Side-Chain Requirements for an Antibody Fv Against a Clostridial DNA-Binding Protein

The site considered here, on a DNA-binding protein from Clostridia, posed a problem of mixed chemistry. Acidic and basic side chains lay close together among aromatic and aliphatic groups, spread over helix, strands and loops. A binder had to cover the nonpolar patches while accommodating charges of both signs. All structures and binding effects described here were predicted by computation, and none was measured in the laboratory.

Target sequence: MNYMKTGNTYILRIDRGEDIVKAVNDFCRLENITLGSLSGLGAVDSAKLGLYSIEKQEYIVNEFEGEYEITSLIGNITTKDSIPYIHMHMTISDITGAVMGGHLSEARVAVTCEIVIRTAEGTIEREPDPVIGINMMVFPESSL

Starting Fv: VH: EVQLQQSGTVLARPGTSVKMSCKASGYIFPDDTIHWVKQRPGQGLEWIGSIWMGFRDPNYKQKFKGKAKLTAVTSASTAYMEVNSLTNEDSAVYYCTRGYYYGPPSYWGQGTLVTVSA VL: DIQMTQTTSSLSASLGDRVTIGCRASQDISNDLNWYQQKPDGAVRLLIYYASKLASGVPSRFSGSGSGTHFSLTISNLEQEDIGTYFCHQYYGSIRTFGSGTKLEIK

Predicted structure:
Amino acid sequence: MNYMKTGNTYILRIDRGEDIVKAVNDFCRLENITLGSLSGLGAVDSAKLGLYSIEKQEYIVNEFEGEYEITSLIGNITTKDSIPYIHMHMTISDITGAVMGGHLSEARVAVTCEIVIRTAEGTIEREPDPVIGINMMVFPESSL
Amino acid sequence: EVQLQQSGTVLARPGTSVKMSCKASGYIFPDDTIHWVKQRPGQGLEWIGSIWMGFRDPNYKQKFKGKAKLTAVTSASTAYMEVNSLTNEDSAVYYCTRGYYYGPPSYWGQGTLVTVSA
Amino acid sequence: DIQMTQTTSSLSASLGDRVTIGCRASQDISNDLNWYQQKPDGAVRLLIYYASKLASGVPSRFSGSGSGTHFSLTISNLEQEDIGTYFCHQYYGSIRTFGSGTKLEIK
């Protein structure tokens, strides 16, 4: 992986054979990124994408093997227990142009994955929601 | 705050199986990973495997494949480990510990003591 | 599997000392290394993650350094509560491994 920082923006290139989720998590720890957003594109040769079921409180998992374009990679960076917490969704397309997507759990880069991270000052902590069963952002009282 | 509560001490005979539990007092989320760690008397920590709770996708150290079975019931915030074909070498304290996806395991259970004797 | 080597199995030091515990990986693991403390009663806590990041609630007298294959944990101003066994732990691959541990005693 290689990167460049300019202002509040990081430009990342994740290389063939690397896992996107691991790379982004490691990077956010390296640079102490605790609040921000990311977007990216590229190609993967494997991916696990999930749909969260509230009823089952688990992901319905779709596994993909083969060559796919990353048509969108979107995420945010917050904290859980004061450690960077990265939440990403991804869409991929196959040779026919059919698109599928979901919550990103793992994906291996086939060619390249290029990501822009935009940082902000501050922190937003996540806490579990006992009804929904996922880590939800917790905000201080609104000042609207 | 999260606390991991593990099931109690087990006295088992050789050749049997044991299933132990690891329950969060708070909530275990779909993105959490539960790791299991073995410690024999007077010895260090040995990683057995992990399970990603929401995906229920277990991963094992090679020597424990077929020996240990990791499962999870996410709605009950509980992970389980079953160890089969018990021998004296399986006598140990077994810890569970929680981390985030690629985050460091940071919350440890109190351990479950398993003693295997004839 | 990635092997983690802690050459020193035990260490004896005095209160106020500065001690350093080493850990070596069998391959380049970047910064994917944690340090854990196990107290004599068996309780385990995370001290350092990502080779050098201090975990929440851990005193600043603990520090981690290194990258790639060579890592160290340093304890400055050793205190009585620092008695225990220290383990390095790699999470570079999907298979995790611990070092064999370094027992720290106060003389």

Binder residues are marked HC (heavy chain) or LC (light chain), and unmarked residues belong to the target. Numbering runs sequentially along each chain rather than following an antibody scheme. Each round was compared with the current lead, initially the starting Fv.

1. HC G54E, in CDR-H2, was disfavored by the calculation. HC Gly54 had formed a backbone-to-backbone hydrogen bond with Tyr59, on a target strand. The variant could not be placed reliably, but so close an approach of the main chains may leave little room for a charged side chain. Glycine was retained.

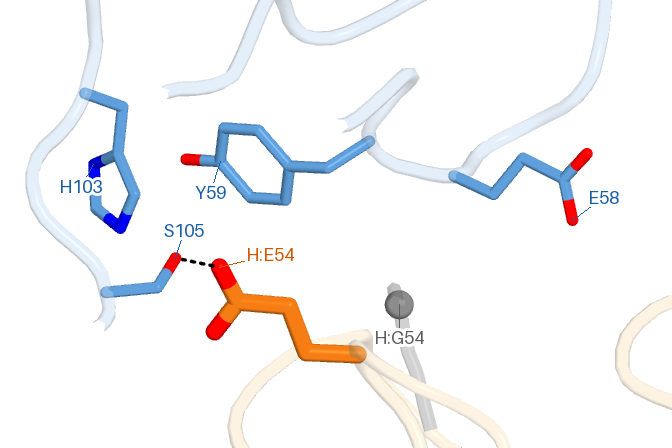
HC G54E near Glu58, Tyr59, His103 and Ser105, with the old side chain in gray, the new one in orange and target residues in blue. Each close-up shows one of several predicted models, with close polar atoms joined by dashes; the text goes by what most predictions agree on, which may be fewer bonds.

2. With HC Y102K, in CDR-H3, predicted affinity fell. HC Tyr102 had packed against Val21, Lys22 and Asn25 on the helix, hydrogen-bonded to Asp19, and engaged Arg29 through its backbone. No dependable model of the variant emerged. Lysine presumably replaced the ring poorly and brought positive charge toward Lys22 and Arg29, and the tyrosine stayed.

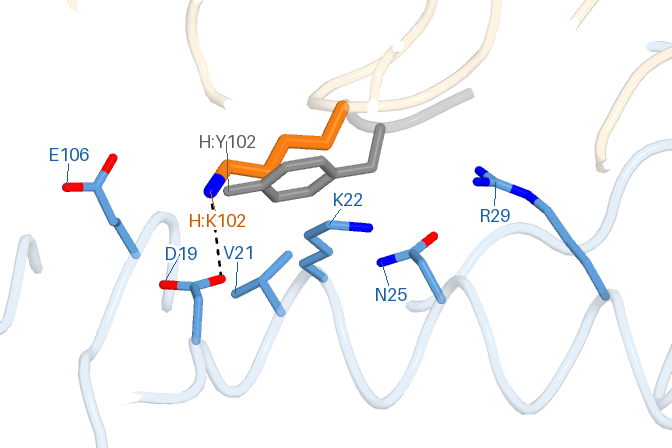
HC Y102K with Asp19, Val21, Lys22, Asn25, Arg29 and Glu106.

3. HC Y27K, in CDR-H1, left predicted affinity about the same. HC Tyr27 had rested on Pro128 and Pro130. Aromatic rings often stack well on proline, yet this contact seemed dispensable, although the variant's binding geometry was uncertain. The substitution was not adopted.

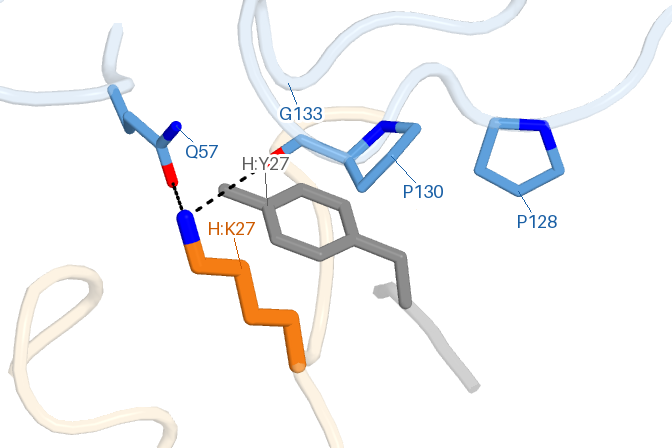
HC Y27K with Gln57, Pro128, Pro130 and Gly133.

4. On making HC D31E, in CDR-H1, the modelled interface improved. The aspartate had hydrogen-bonded to Tyr85; glutamate kept that bond, packed against the same ring and added a hydrogen bond to Asn135. The extra methylene probably supplied useful reach without altering the charge. HC Phe29 also gained packing on Gly133 and Ile134, while HC Tyr27 left Pro128 and HC Arg56 lost its packing on Glu58. This variant became the current lead.

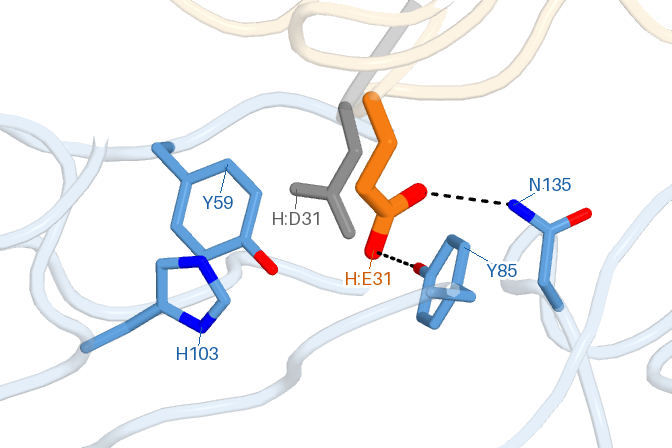
HC D31E with Tyr59, Tyr85, His103 and Asn135.

5. LC D32E, in CDR-L1, was expected to hurt binding. LC Asp32 had formed a salt bridge with Lys22 while lying close to the like-charged Asp26. Without a trustworthy pose the cause remained open, but a longer acid might have overshot the lysine or moved nearer Asp26. The shorter side chain was kept.

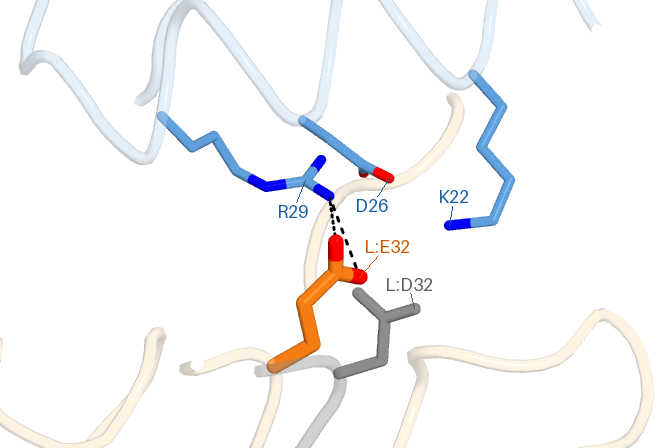
LC D32E with Lys22, Asp26 and Arg29.

6. For HC F29S, in CDR-H1, the calculation showed no clear preference. The phenyl ring had covered Pro128, Asp129, Gly133 and Ile134. Serine instead hydrogen-bonded to Asn135, and HC Glu31 gained packing on Tyr59. The new contacts may have offset the lost ones, and the current lead stood.

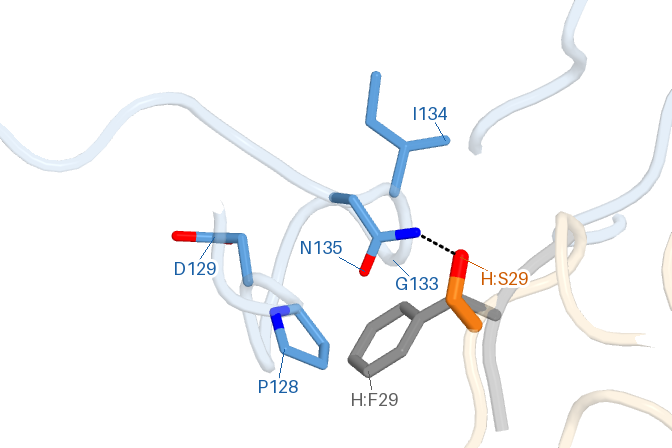
HC F29S with Pro128, Asp129, Gly133, Ile134 and Asn135.

7. With HC Y100Q, in CDR-H3, predicted affinity rose. The tyrosine had packed on Lys80, Ile83 and Tyr85 and hydrogen-bonded to the backbone of Pro84. Glutamine preserved only the Pro84 bond and the Tyr85 packing. Elsewhere, LC Lys53 gained a hydrogen bond to Asn32, while HC Phe29 lost contact with Gly133 and Ile134, and HC Tyr101 with Val21. These contacts did not readily explain the gain, though a slimmer, neutral amide may have fitted more comfortably. The substitution was carried forward.

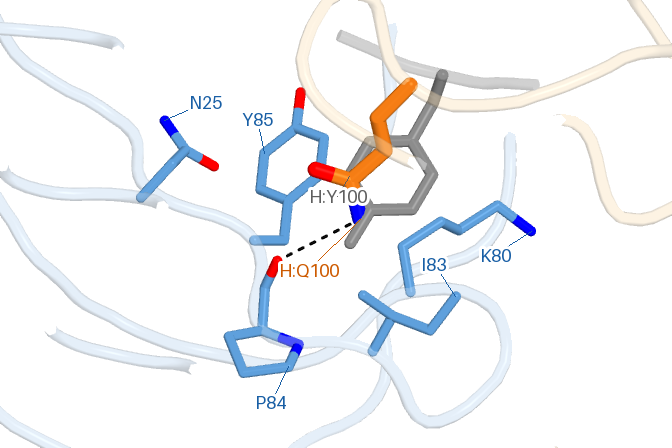
HC Y100Q with Asn25, Lys80, Ile83, Pro84 and Tyr85.

8. HC P30A in CDR-H1 and LC Y91F in CDR-L3, made together, were favored by the calculation. HC Pro30 had packed on Tyr52, Tyr59, Gly133 and Ile134, whereas alanine only grazed Tyr52, Gln57 and Gly133. LC Tyr91 had made marginal contact with Arg29; the phenylalanine hydrogen-bonded to Lys22 through its backbone. HC Gln100 gained bonds to Arg29 and the Lys80 backbone, and HC Phe55 reached His103, although LC Tyr50 lost its bond to the Asp26 backbone and LC Lys53 its bond to Asn32. The loops may have settled into a better arrangement, but neither substitution could be credited individually. Both entered the current lead.

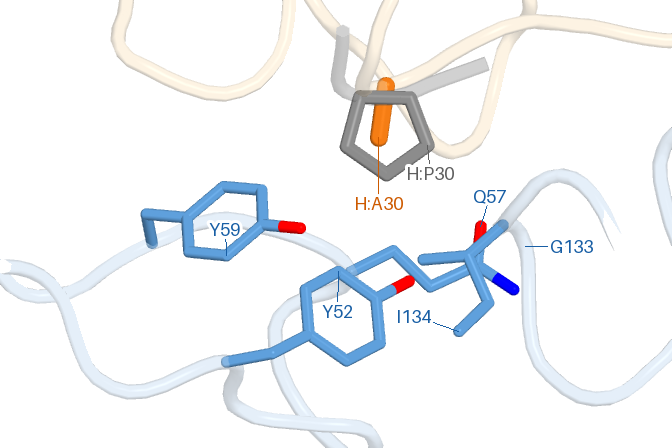
HC P30A with Tyr52, Gln57, Tyr59, Gly133 and Ile134.

9. Under HC Q100R, in CDR-H3, the modelled interface deteriorated sharply. By this stage the glutamine hydrogen-bonded to Arg29 and the backbones of Lys80 and Ile83, and packed on Tyr85. The variant gave no reliable pose. Arginine cannot accept hydrogen bonds as an amide does, and its charge was plausibly repelled by Arg29 and Lys80. Together with the tyrosine result, this suggested a preference for a neutral polar residue of modest size, and glutamine remained.

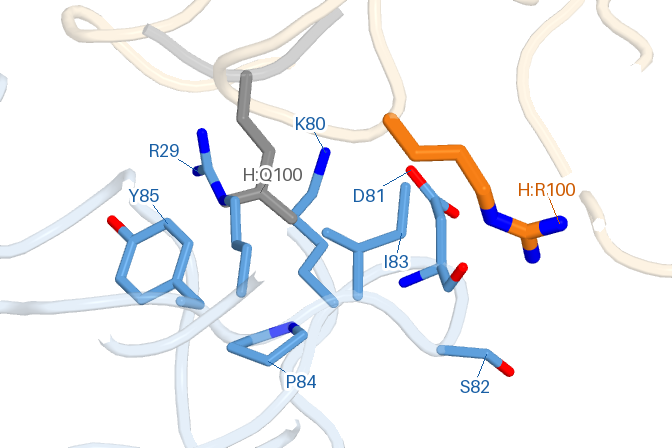
HC Q100R, with the variant superposed on the earlier design's pose, beside Arg29, Lys80, Asp81, Ser82, Ile83, Pro84 and Tyr85.

10. LC Y50F, in CDR-L2, lowered predicted affinity. The tyrosine had hydrogen-bonded to Asp26 and packed on Asp26, Arg29 and Leu30; phenylalanine lay against Arg29 and Ile83 instead. HC Arg98 lost its salt bridge with Asp81, and HC Gln100 its bonds to Arg29 and the Ile83 backbone. New packing of HC Phe55 on Lys48, Leu49 and Gly50 did not compensate. The hydroxyl therefore appeared to help position the Fv, and it was retained.

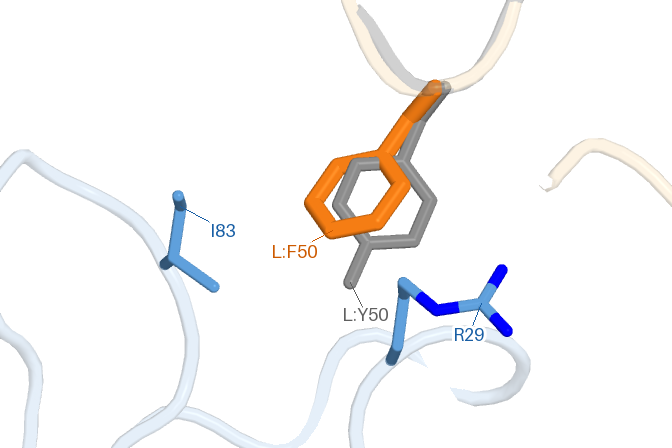
LC Y50F, with the old binder superposed on the new pose, beside Arg29 and Ile83.

11. HC Y101V, in CDR-H3, was expected neither to help nor to hurt. Tyrosine packing on Val21 gave way to a hydrogen bond from the valine's backbone to Arg29, and HC Pro104 lost contact with Ile83. The ring did not seem essential, but the current lead was left unchanged.

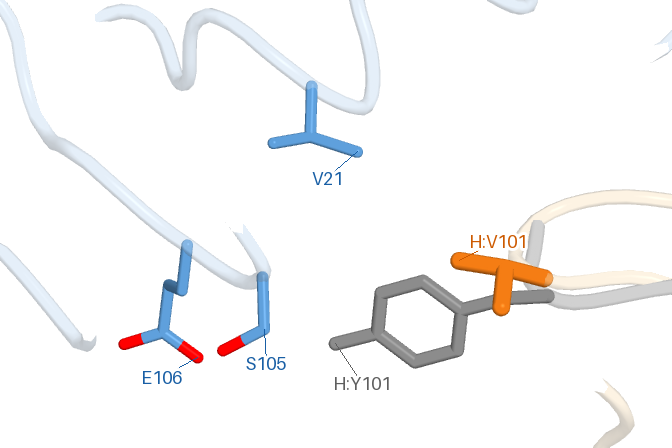
HC Y101V with Val21, Ser105 and Glu106.

12. HC R56K, in CDR-H2, was expected to help binding. Arginine had packed on Glu58 and formed a salt bridge with it. Lysine kept the salt bridge and, in place of the packing, hydrogen-bonded to the Gln57 backbone. HC Ala30 gained contact with Pro128 and Ile134, and HC Phe55 exchanged His103 for Lys48. The smaller cationic group may have suited this strand better, and it joined the current lead.

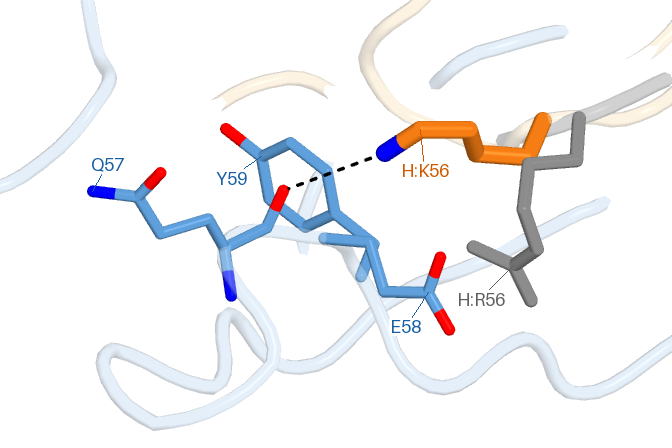
HC R56K with Gln57, Glu58 and Tyr59.

13. After HC S106Q, in CDR-H3, predicted affinity was essentially unchanged. Serine had made no persistent contact, whereas glutamine reached the backbone of Asp81. However, HC Tyr101 lost a backbone hydrogen bond to Arg29, which may have cancelled any benefit. The substitution was set aside.

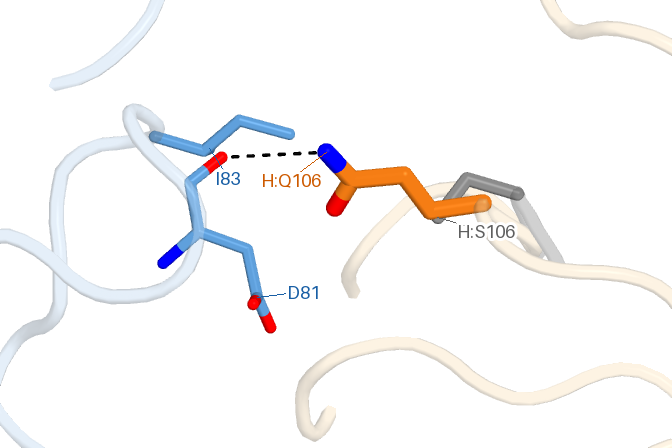
HC S106Q with Asp81 and Ile83.

14. With HC W52R, in CDR-H2, the modelled interface deteriorated. Tryptophan had packed on Tyr59 and Ser105, while arginine merely brushed Ser105 and Glu106 and formed no salt bridge. HC Ala30 left Pro128 and Ile134, and HC Asp32 lost its salt bridge with Lys80, despite new contacts of HC Glu31 with Asn135 and HC Phe55 with His103. The broad indole was probably a better match for this surface, and it was kept.

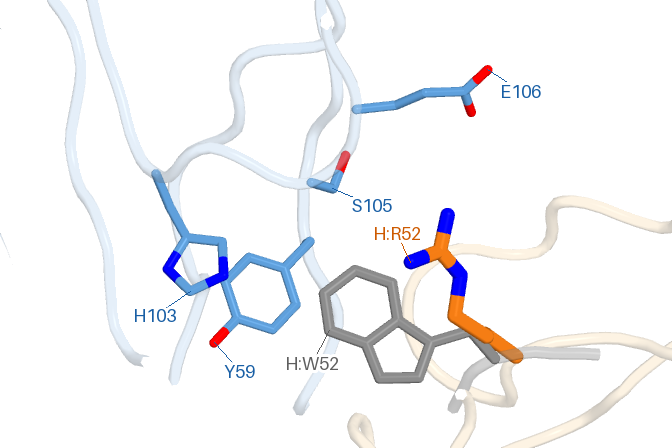
HC W52R with Tyr59, His103, Ser105 and Glu106.

The best design was the lead from round 12, carrying HC P30A, D31E, R56K and Y100Q with LC Y91F. The calculation favored it strongly over the starting Fv, although confidence in its modelled interface was only moderate.

Final Fv: VH: EVQLQQSGTVLARPGTSVKMSCKASGYIFAEDTIHWVKQRPGQGLEWIGSIWMGFKDPNYKQKFKGKAKLTAVTSASTAYMEVNSLTNEDSAVYYCTRGQYYGPPSYWGQGTLVTVSA VL: DIQMTQTTSSLSASLGDRVTIGCRASQDISNDLNWYQQKPDGAVRLLIYYASKLASGVPSRFSGSGSGTHFSLTISNLEQEDIGTYFCHQFYGSIRTFGSGTKLEIK

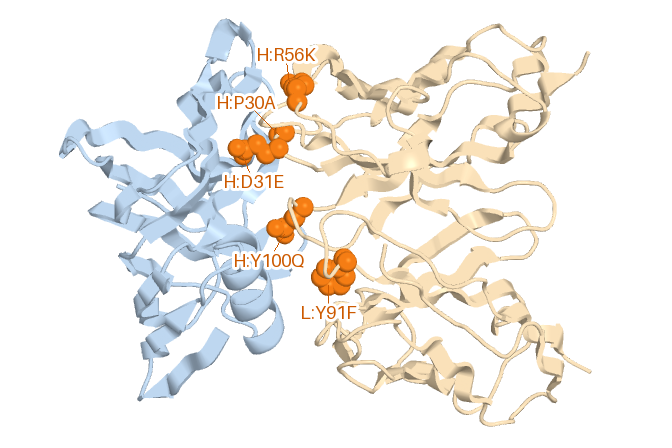
The final complex, with the target in pale blue, the binder in pale orange and side chains differing from the start as orange spheres.

Along the target's strands, the predictions favored glycine at HC 54 against the Tyr59 backbone, tryptophan at HC 52 over Tyr59 and Ser105, lysine at HC 56 beside Glu58, and the longer acid at HC 31 reaching Tyr85 and Asn135. At the helix, they favored tyrosine at HC 102, a hydroxyl-bearing ring at LC 50 for Asp26, and the shorter acid at LC 32 for Lys22. Between Arg29 and Lys80, a neutral amide at HC 100 was preferred. HC Ala30 and LC Phe91 were supported only as a pair, while HC 27, 29, 101 and 106 tolerated the replacements tried. The packing of HC Phe55 and the salt bridges from HC Asp32, Asp57 and Arg98 to Lys80, Lys48 and Asp81, respectively, also contributed to the modelled interface, but these positions were never varied. The predictions argued against glutamate at HC 54 or LC 32, removal of the LC 50 hydroxyl, and positive charge at HC 52, HC 102 and, above all, HC 100.